Mutating a helical minibinder against a PEP-CTERM protein

A tyrosine on a target loop was the most distinctive residue of this site, with two helices of the starting binder gathered around it. The target was a PEP-CTERM protein-sorting domain-containing protein from Oxalobacteraceae, and the design was a 75-residue minibinder. All structures and effects here were computed, not measured, with each outcome resting on a model's assessment of the predicted interface.

Target sequence: MNFKAIAVAAALLASAGAHADNYVVDLTGGPTNWTGGFTATHGAGNFTDTFTFTNFSGKGLAAGFAANYAYKGHDINFTSATLNGITLDLTNTGKESAVRFEDLAVNGPLTLIVSGVSIGSASYSGTLDLVAAPVPEPTTYGMMLGGMGLLAFVARRRKQG

Starting binder: DDDDEDLEELIEALAKIASRFDDETAEEIIEAAVAVAENGEGEEELEKIFFDPKNRPEQSFIYGHVMHLISLYRQ

Co-folded model of the target and the binder:
């Protein structure tokens, strides 16, 4: 009996009919190339899955996919997917449903949010690969954490001014 | 009749999922998964394929997806 495989499967088996599920995915590899894999299983209905990737935070380029392949009428149609708030490309056919992205610039911890509709009990699985930026981090937080953080600081100053 | 079509459909789905492995490993996954689906036996062999030290650890998360498809076949 391999408890490692059972423990991983148990950690990924979210409750059926739930609306929001949270998963933690350990990225492995590094220091430059990181990868992580995930699976989610749902009963019929709407779902939203949040995948938080650990062991990396910083600048990089992310690539990955998540896919369901229909079987005996059991299917998933993806309705929304984002990585760190960036909208991802979706494909939904009668046979294959997928989320895909490549060369996506990221900064900070990675959060993937996937929403869809399960027809019957269905699963999807996927991977995320990351190539970390080799540049040393400057000491200035707001400037280092990317444009959205800097933009929020600028927007706050404009409201005061 | 219906079992043959269900099995062909299962193999197609397994092939798509297993495409992340090299061809030899993908074929082993499909053969082992089909044996579990048809006979209810060989789950330990399927686990060994996924958790072979030569395979990357993150690939083991696909195991749950494969087992779920097998469970749908057997319903």
């Amino acid at each position: 009996m391999n408890f490692k495989a059972i423990a991983v499967a148990a950690a990924l088996l979210a409750s059926a009919g739930a609306h929001a599920d949270n998963y933690v995915v350990d990225l492995t590899g590094g220091p430059t190339n990181w990868t992580g894999g995930f699976t989610a299983t749902h009963g019929a209905g709407n779902f939203t899955d949040t995948f938080t990737f650990t062991n990396f935070s910083g600048k990089g380029l992310a690539a990955g996919f998540a896919a369901n392949y229909a079987y005996k009428g059991h299917d998933i149609n993806f309705t929304s997917a984002t990585l760190n708030g960036i909208t991802l490309d979706l494909t939904n056919t009668g046979k294959e449903s997928a989320v895909r992205f490549e060369d996506l610039a990221v900064n900070g911890p990675l959060t993937l949010i996937v929403s869809g509709v399960s027809i019957g009990s269905a699963s999807y699985s996927g991977t995320l690969d990351l190539v970390a930026a080799p540049v040393p981090e400057p000491t200035t937080y707001g400037m280092m954490l990317g444009g959205m953080g800097l933009l929020a600081f600028v927007a706050r100053r404009r409201k005061q001014g | 009749d219906d079992d043959d079509e269900d099995l062909e459909e299962l193999i197609e789905a397994l092939a798509k999922i297993a495409s992340r492995f090299d061809d030899e490993t993908a074929e082993e996954i499909i053969e082992a998964a089909v044996a579990v689906a048809e006979n209810g036996e060989g789950e330990e062999e399927l686990e060994k394929i996924f958790f072979d030290p030569k395979n990357r650890p993150e690939q083991s998360f696909i195991y749950g997806h494969v087992m779920h498809l097998i469970s749908l076949y057997r319903q």

That tyrosine, Tyr71, met Asp6, Glu9 and Leu10 from binder helix 1 and Leu69, Leu72 and Tyr73 from helix 4. Helix 4 also laid Phe61, His65 and His68 across the target's strands. A script chose the mutations and applied each set to the current lead, initially this design.

Round 1 introduced L10I/E12Q/Q75I, and the predicted outcome for binding was a large decline. Leu10 had rested on target Tyr71, while the other two only grazed target lysines. The variant could not be placed reliably, leaving no new contacts to explain the loss.

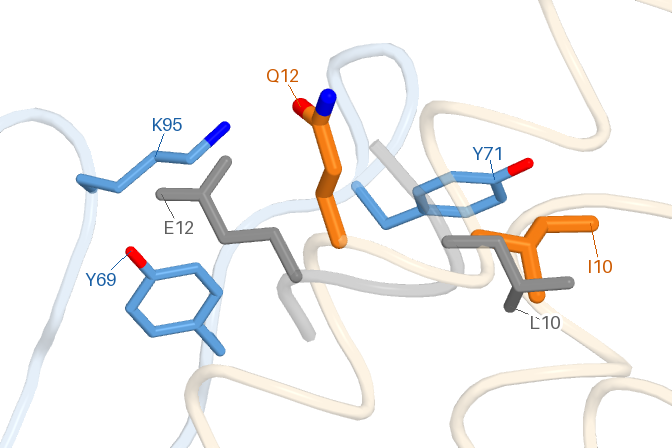
L10I and E12Q near target Tyr69, Tyr71 and Lys95, with old side chains gray, new ones orange and target residues blue. In every panel, a dashed line is a polar contact in that particular model; the discussion ignores those that don't recur across predictions.

Against the current lead, E9W/Y73M was predicted to bind about equally well. Trp9 gave up a hydrogen bond to the target's Lys72 backbone and a salt bridge to its Lys95, but lay against both residues, Ala70 and Tyr71. Met73 scarcely reached target Tyr71. Added packing may have offset the losses, and the lead stayed.

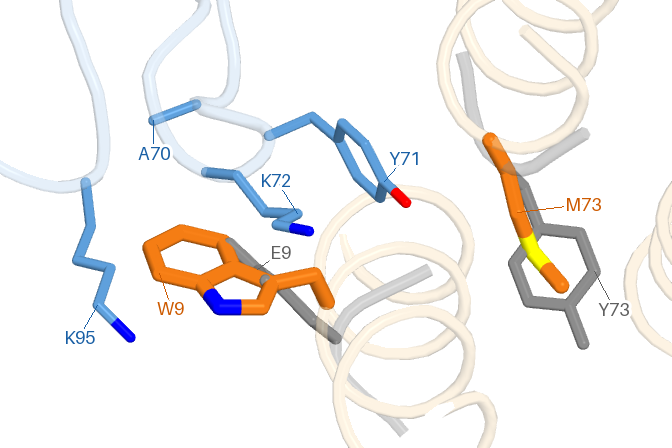
E9W and Y73M beside target Ala70, Tyr71, Lys72 and Lys95.

With D6L/L72Y, modelled binding went down sharply. Asp6 had formed a salt bridge with target Lys72, which leucine cannot do, and Leu72 had sat against target Tyr71 and His74, where tyrosine may be too bulky. No dependable pose emerged to check either idea.

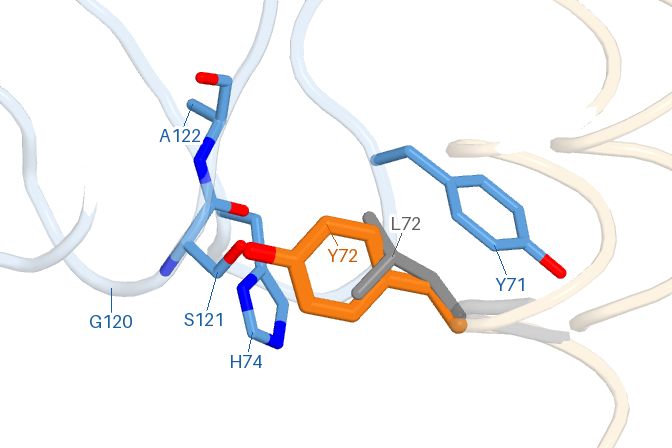
L72Y near target Tyr71, His74 and Ser121.

Round 4 brought L10Y/Q75N, and the result was a decline in predicted binding. Tyr10 still lay on target Tyr71 and position 75 remained marginal, but binder Asp6 lost its backbone hydrogen bond and its packing on that loop. The larger ring may have disturbed its neighbour.

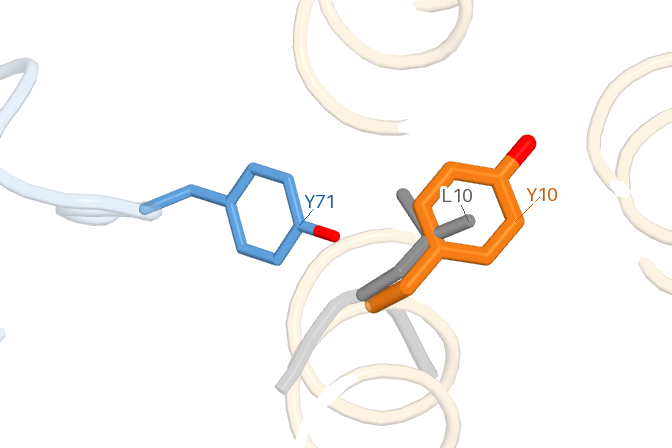
L10Y beside target Tyr71.

Compared with the lead, E9D/H65N/L72I was expected to bind far worse. The shorter Asp9 lost the polar links to target Lys72 and Lys95, Asn65 lost hydrogen bonds to the target backbone at Ser123 and Ser125, and Ile72 lost its backbone bond to target Lys72. The pose shifted too, and no single mutation could be blamed.

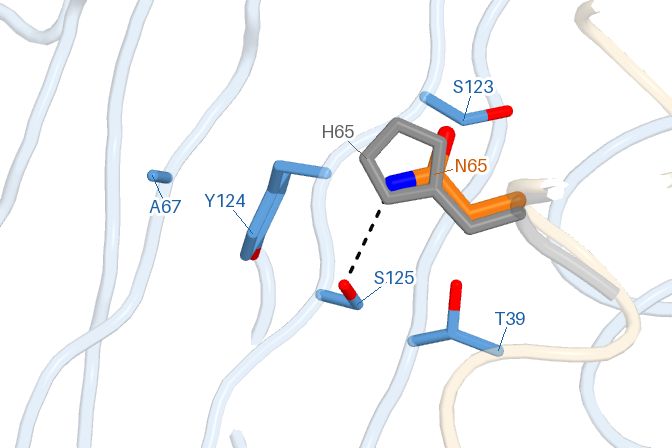
H65N over target Ser123, Tyr124 and Ser125.

For P57K/I62F, predicted binding went up. Both positions in helix 4 had contributed little. Now Lys57 reached target Thr28 and Phe62 covered target Ser125, Gly126 and Thr127, although binder Arg20 let go of that last threonine. A flat ring plausibly suits a strand of such small residues, but the two mutations were never separated. This became the current lead.

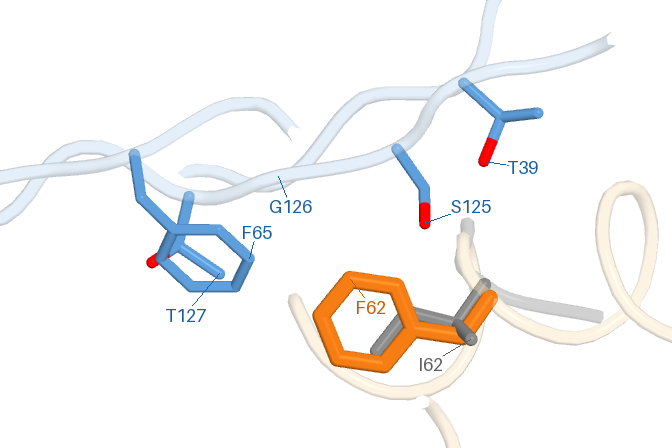
I62F near target Phe65, Ser125, Gly126 and Thr127.

Round 7 made F61L/H68Q/Y73S, and computed binding declined steeply, with no credible pose. Phe61 had covered target Gly37 and Phe38, His68 had hydrogen-bonded to target Ser121 and Ser123, and Tyr73 had touched target Tyr71. Removing three rings at once probably cost too much contact surface.

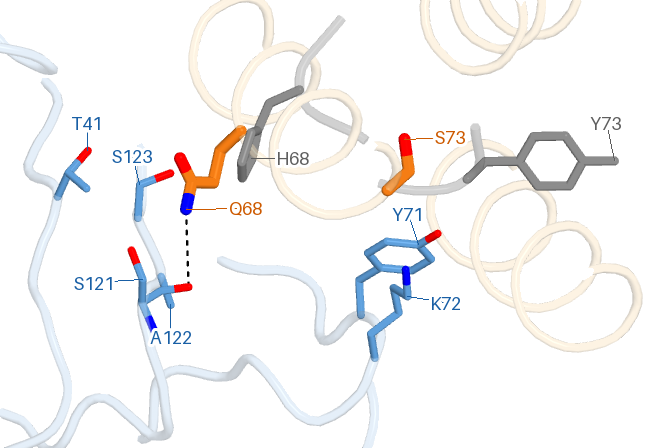
H68Q and Y73S with target Thr41, Tyr71, Ser121 and Ser123.

Relative to the lead, I17Q/H65S was predicted to bind much worse. Gln17 largely withdrew from target Tyr69. Ser65 kept a hydrogen bond to target Ser125 but lost the histidine's packing along that strand, and the binder shifted. As with Asn65, keeping this one bond did not appear to be enough.

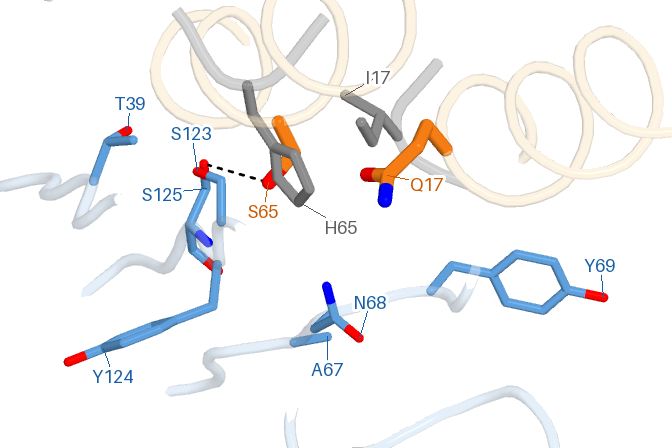
H65S and I17Q with target Tyr69, Ser123, Tyr124 and Ser125.

With R20P/R56H, modelled binding went down. Pro20 still touched target Phe65 but lost the arginine's hydrogen bond to target Ser125, and His56 gave up a salt bridge to target Asp129. Either loss could have mattered, as could placing a proline in helix 1.

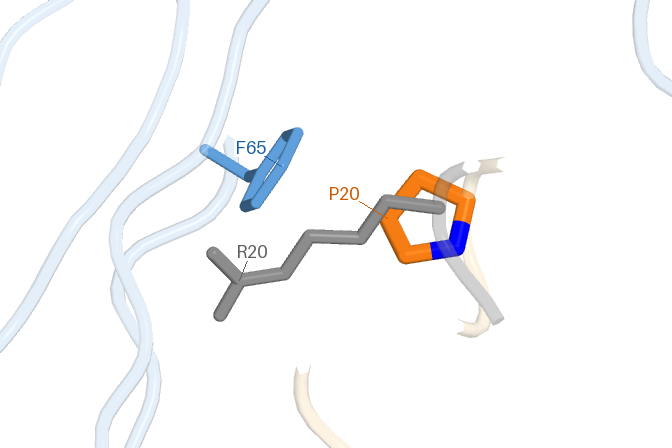
R20P beside target Phe65.

Round 10 tried R20E/E58I, and the outcome was a large predicted decline. Glu20 likewise lost the bond to target Ser125. Ile58 left target Thr35 and Gly36 for Thr127, sacrificing a hydrogen bond. Removing the acid at 58 from beside target Asp129 apparently did not compensate.

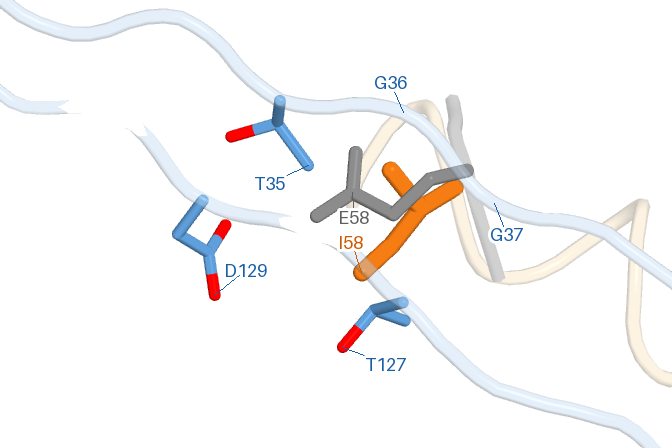
E58I among target Thr35, Gly36, Thr127 and Asp129.

Set against the lead, L10I/K16E/K57R bound far worse in the model. Ile10 stayed on target Tyr71, but Glu16 left target Tyr69 and Arg57 left target Thr28. Binder Glu9 also lost its salt bridge. Lysine's long, positively tipped chain may suit a tyrosine ring better than glutamate does.

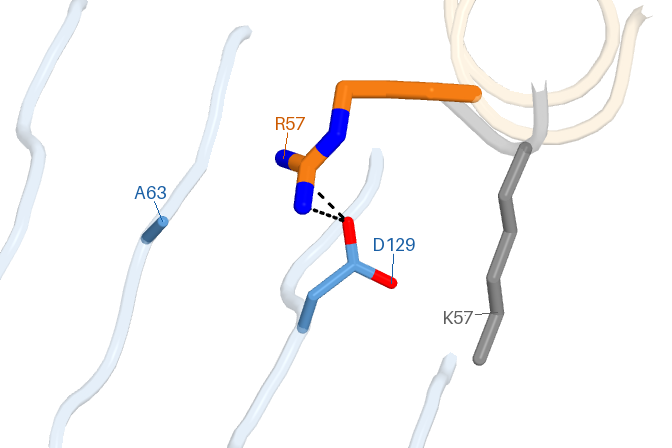
K57R with target Ala63 and Asp129.

For F62Q/L72S, predicted binding fell heavily, and the binder found no reliable placement. Phe62 had covered the target strand around Gly126, and Leu72 had met target Tyr71 and His74. Making both polar presumably removed two hydrophobic supports from helix 4.

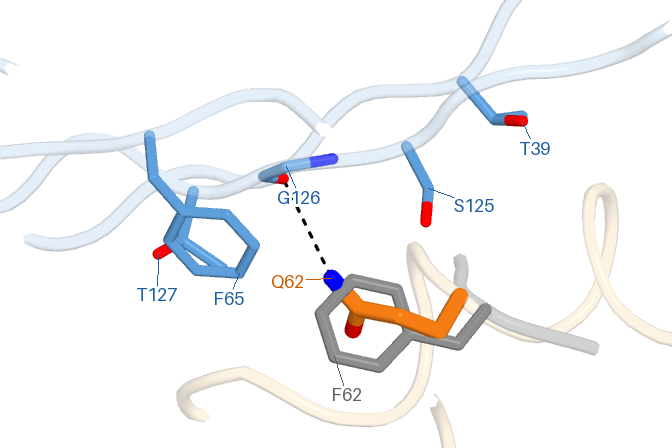
F62Q near target Phe65, Ser125, Gly126 and Thr127.

Round 13 introduced K48E/E58R, and predicted binding improved. Neither new side chain made steady contact with the target, so the explanation is uncertain. Glu58 had hydrogen-bonded to target Thr35 but sat near target Asp129, and reversing its charge may have helped, although removing it in round 10 had not sufficed. The pose shifted, letting binder Glu12 hydrogen-bond to target Tyr69 and binder Phe61 reach target Thr127. Both mutations were carried forward.

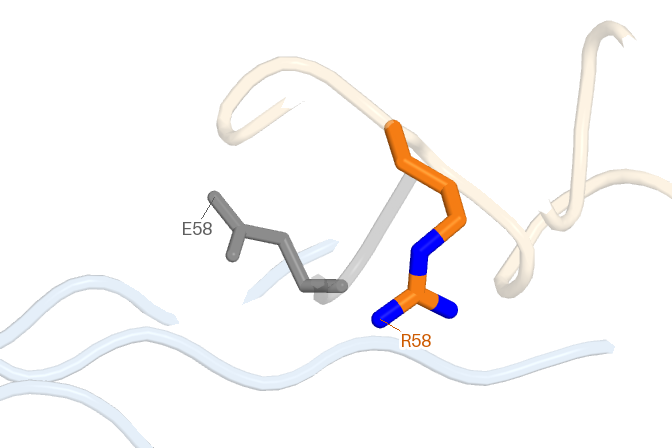
E58R, with the old binder laid onto the new pose.

Against this new lead, E9R/E12S was predicted to bind far worse, without a trustworthy pose. Both glutamates had formed salt bridges with target Lys95. Since tryptophan had been tolerated at 9, the likelier problems were a positive charge near the target's lysines or the loss of Glu12's contacts.

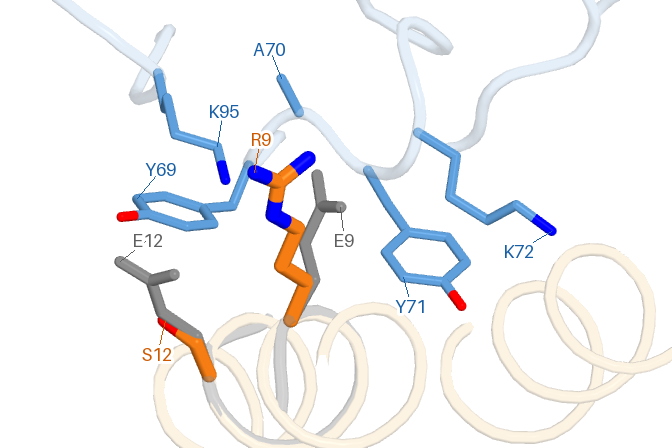
E9R and E12S near target Tyr69, Tyr71, Lys72 and Lys95.

With E9K/L72Y, computed binding dropped steeply, and again no pose was convincing. Lysine put a positive charge where Glu9 had engaged target Lys72 and Lys95, while tyrosine added bulk beside target Tyr71 and His74. Either could have been responsible.

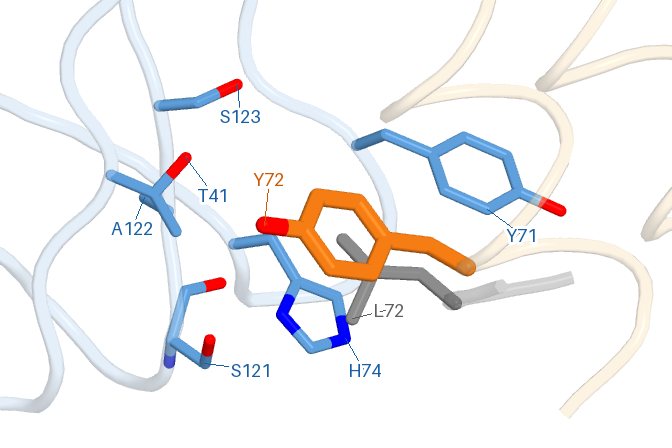
L72Y with target Thr41, Tyr71, His74 and Ser121.

Round 16 made A13Y/L69R/L72A, giving a large decline in predicted binding and no settled pose. Both leucines had lain against target Tyr71, so charging one and trimming the other probably spoiled its hydrophobic surroundings. Tyr13 may also have crowded target Tyr69, which the alanine had just brushed.

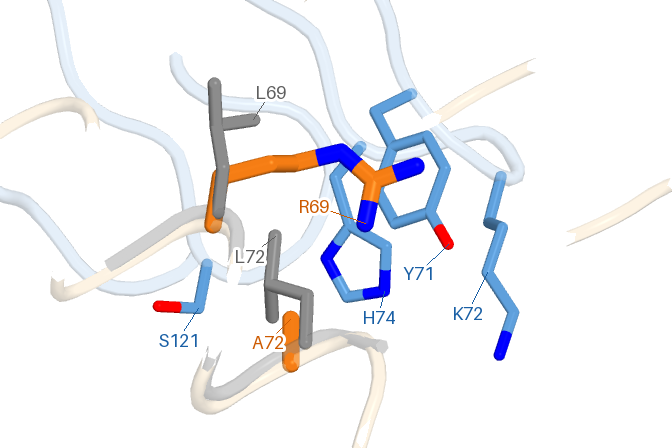
L72A and L69R near target Tyr71, Lys72 and His74.

Compared with the lead, F61H/V66P was expected to bind much worse, and its placement was unreliable. Phe61 had covered target Gly36, Gly37 and Thr127. Val66 had no regular target partner, but proline lacks the backbone amide hydrogen a helix needs and could have distorted helix 4.

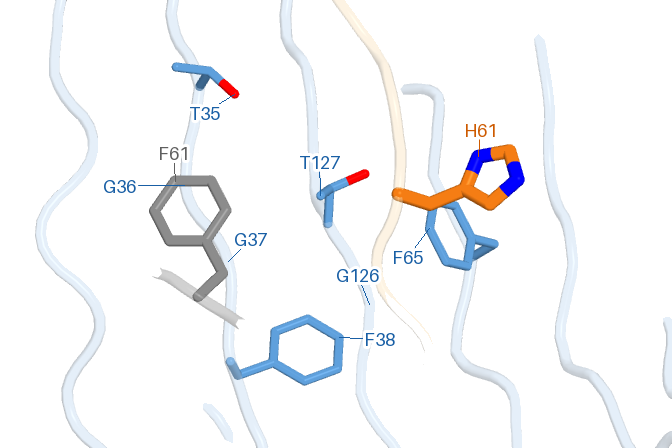
F61H near target Gly36, Gly37, Phe38 and Thr127.

For L10F/K16I, modelled binding went down sharply. Phe10 stayed on target Tyr71, and Ile16 spread over target Ala67, Tyr69 and Glu96. Yet the binder moved, Glu12 lost its hydrogen bond, and Asp6 lost the same loop contacts as in round 4. That repetition suggested that a ring at 10 unsettles Asp6.

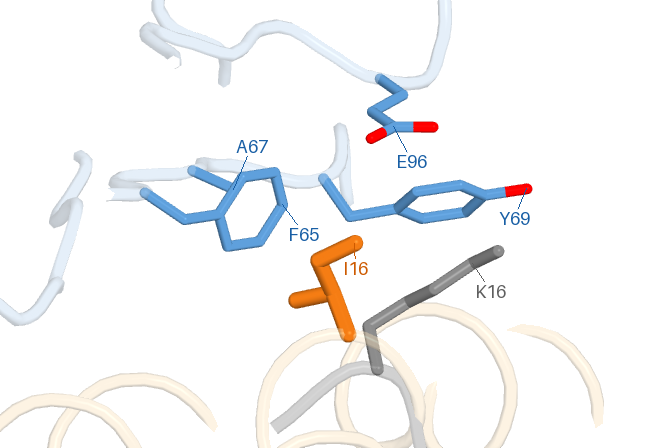
K16I among target Phe65, Ala67, Tyr69 and Glu96.

Round 19 brought Q59F/F61H/G64E, and the predicted outcome was an improvement. Phe59 gained contact with target Thr127, Glu64 settled on target Thr39, and His61 lay over target Gly37 and Phe38, keeping its backbone hydrogen bond to Thr39. In the shifted pose, binder Ile17, Lys57 and Arg58 gained packing, while Glu9 lost its salt bridge and Glu12 its hydrogen bond. Broader coverage of the strands probably outweighed those losses, and all three mutations were kept. The tolerance of His61 here made proline the likelier culprit in round 17.

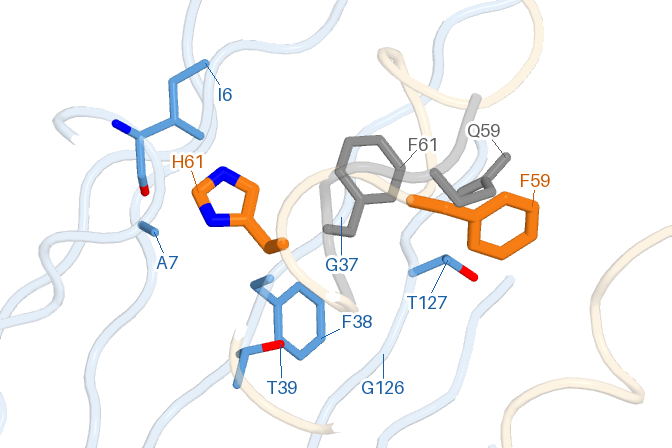
F61H and Q59F with target Gly37, Phe38, Thr39 and Thr127.

That design was the best overall, carrying K48E/P57K/E58R/Q59F/F61H/I62F/G64E. Its interface was modelled with confidence, and it was predicted to bind far better than the start.

Final binder: DDDDEDLEELIEALAKIASRFDDETAEEIIEAAVAVAENGEGEEELEEIFFDPKNRKRFSHFYEHVMHLISLYRQ

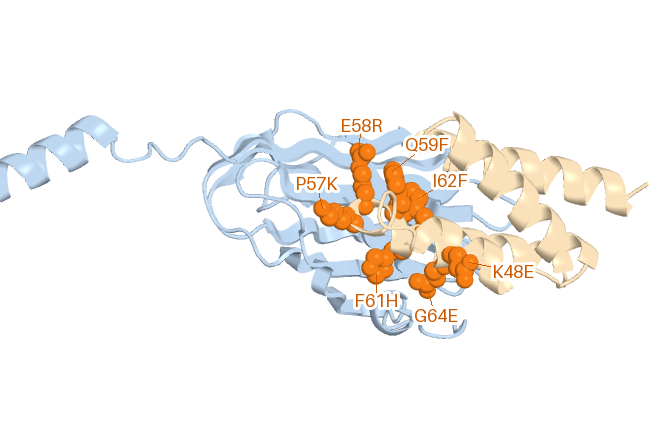
The final complex, with the target pale blue, the binder pale orange and side chains that differ from the start as orange spheres.

Taken together, the predictions favored a binder holding two patches. Around target Tyr71 and Lys72, they favored Asp6 for its salt bridge, leucines at 10, 69 and 72 for packing, and glutamate at 9, where tryptophan was also tolerated. Nearby, binder Lys16 and Ile17 covered target Tyr69, and Arg20 met target Phe65. On the strands they favored rings: histidines at 65 and 68 to pack and hydrogen-bond among the target's serines, phenylalanine or histidine at 61, and phenylalanines at 59 and 62 around target Thr127. Binder Lys57 and Glu64 added packing, and Arg58 ended in a salt bridge with target Asp129.

Because mutations always came in groups, these individual preferences remain inferences. The predictions argued against positive charge at 9, aromatic bulk at 10, replacing Leu72, shrinking the histidines at 65 and 68, and introducing proline into either binding helix. They favored keeping the side chains around the target's tyrosine loop while widening the contact of helix 4 with the strands.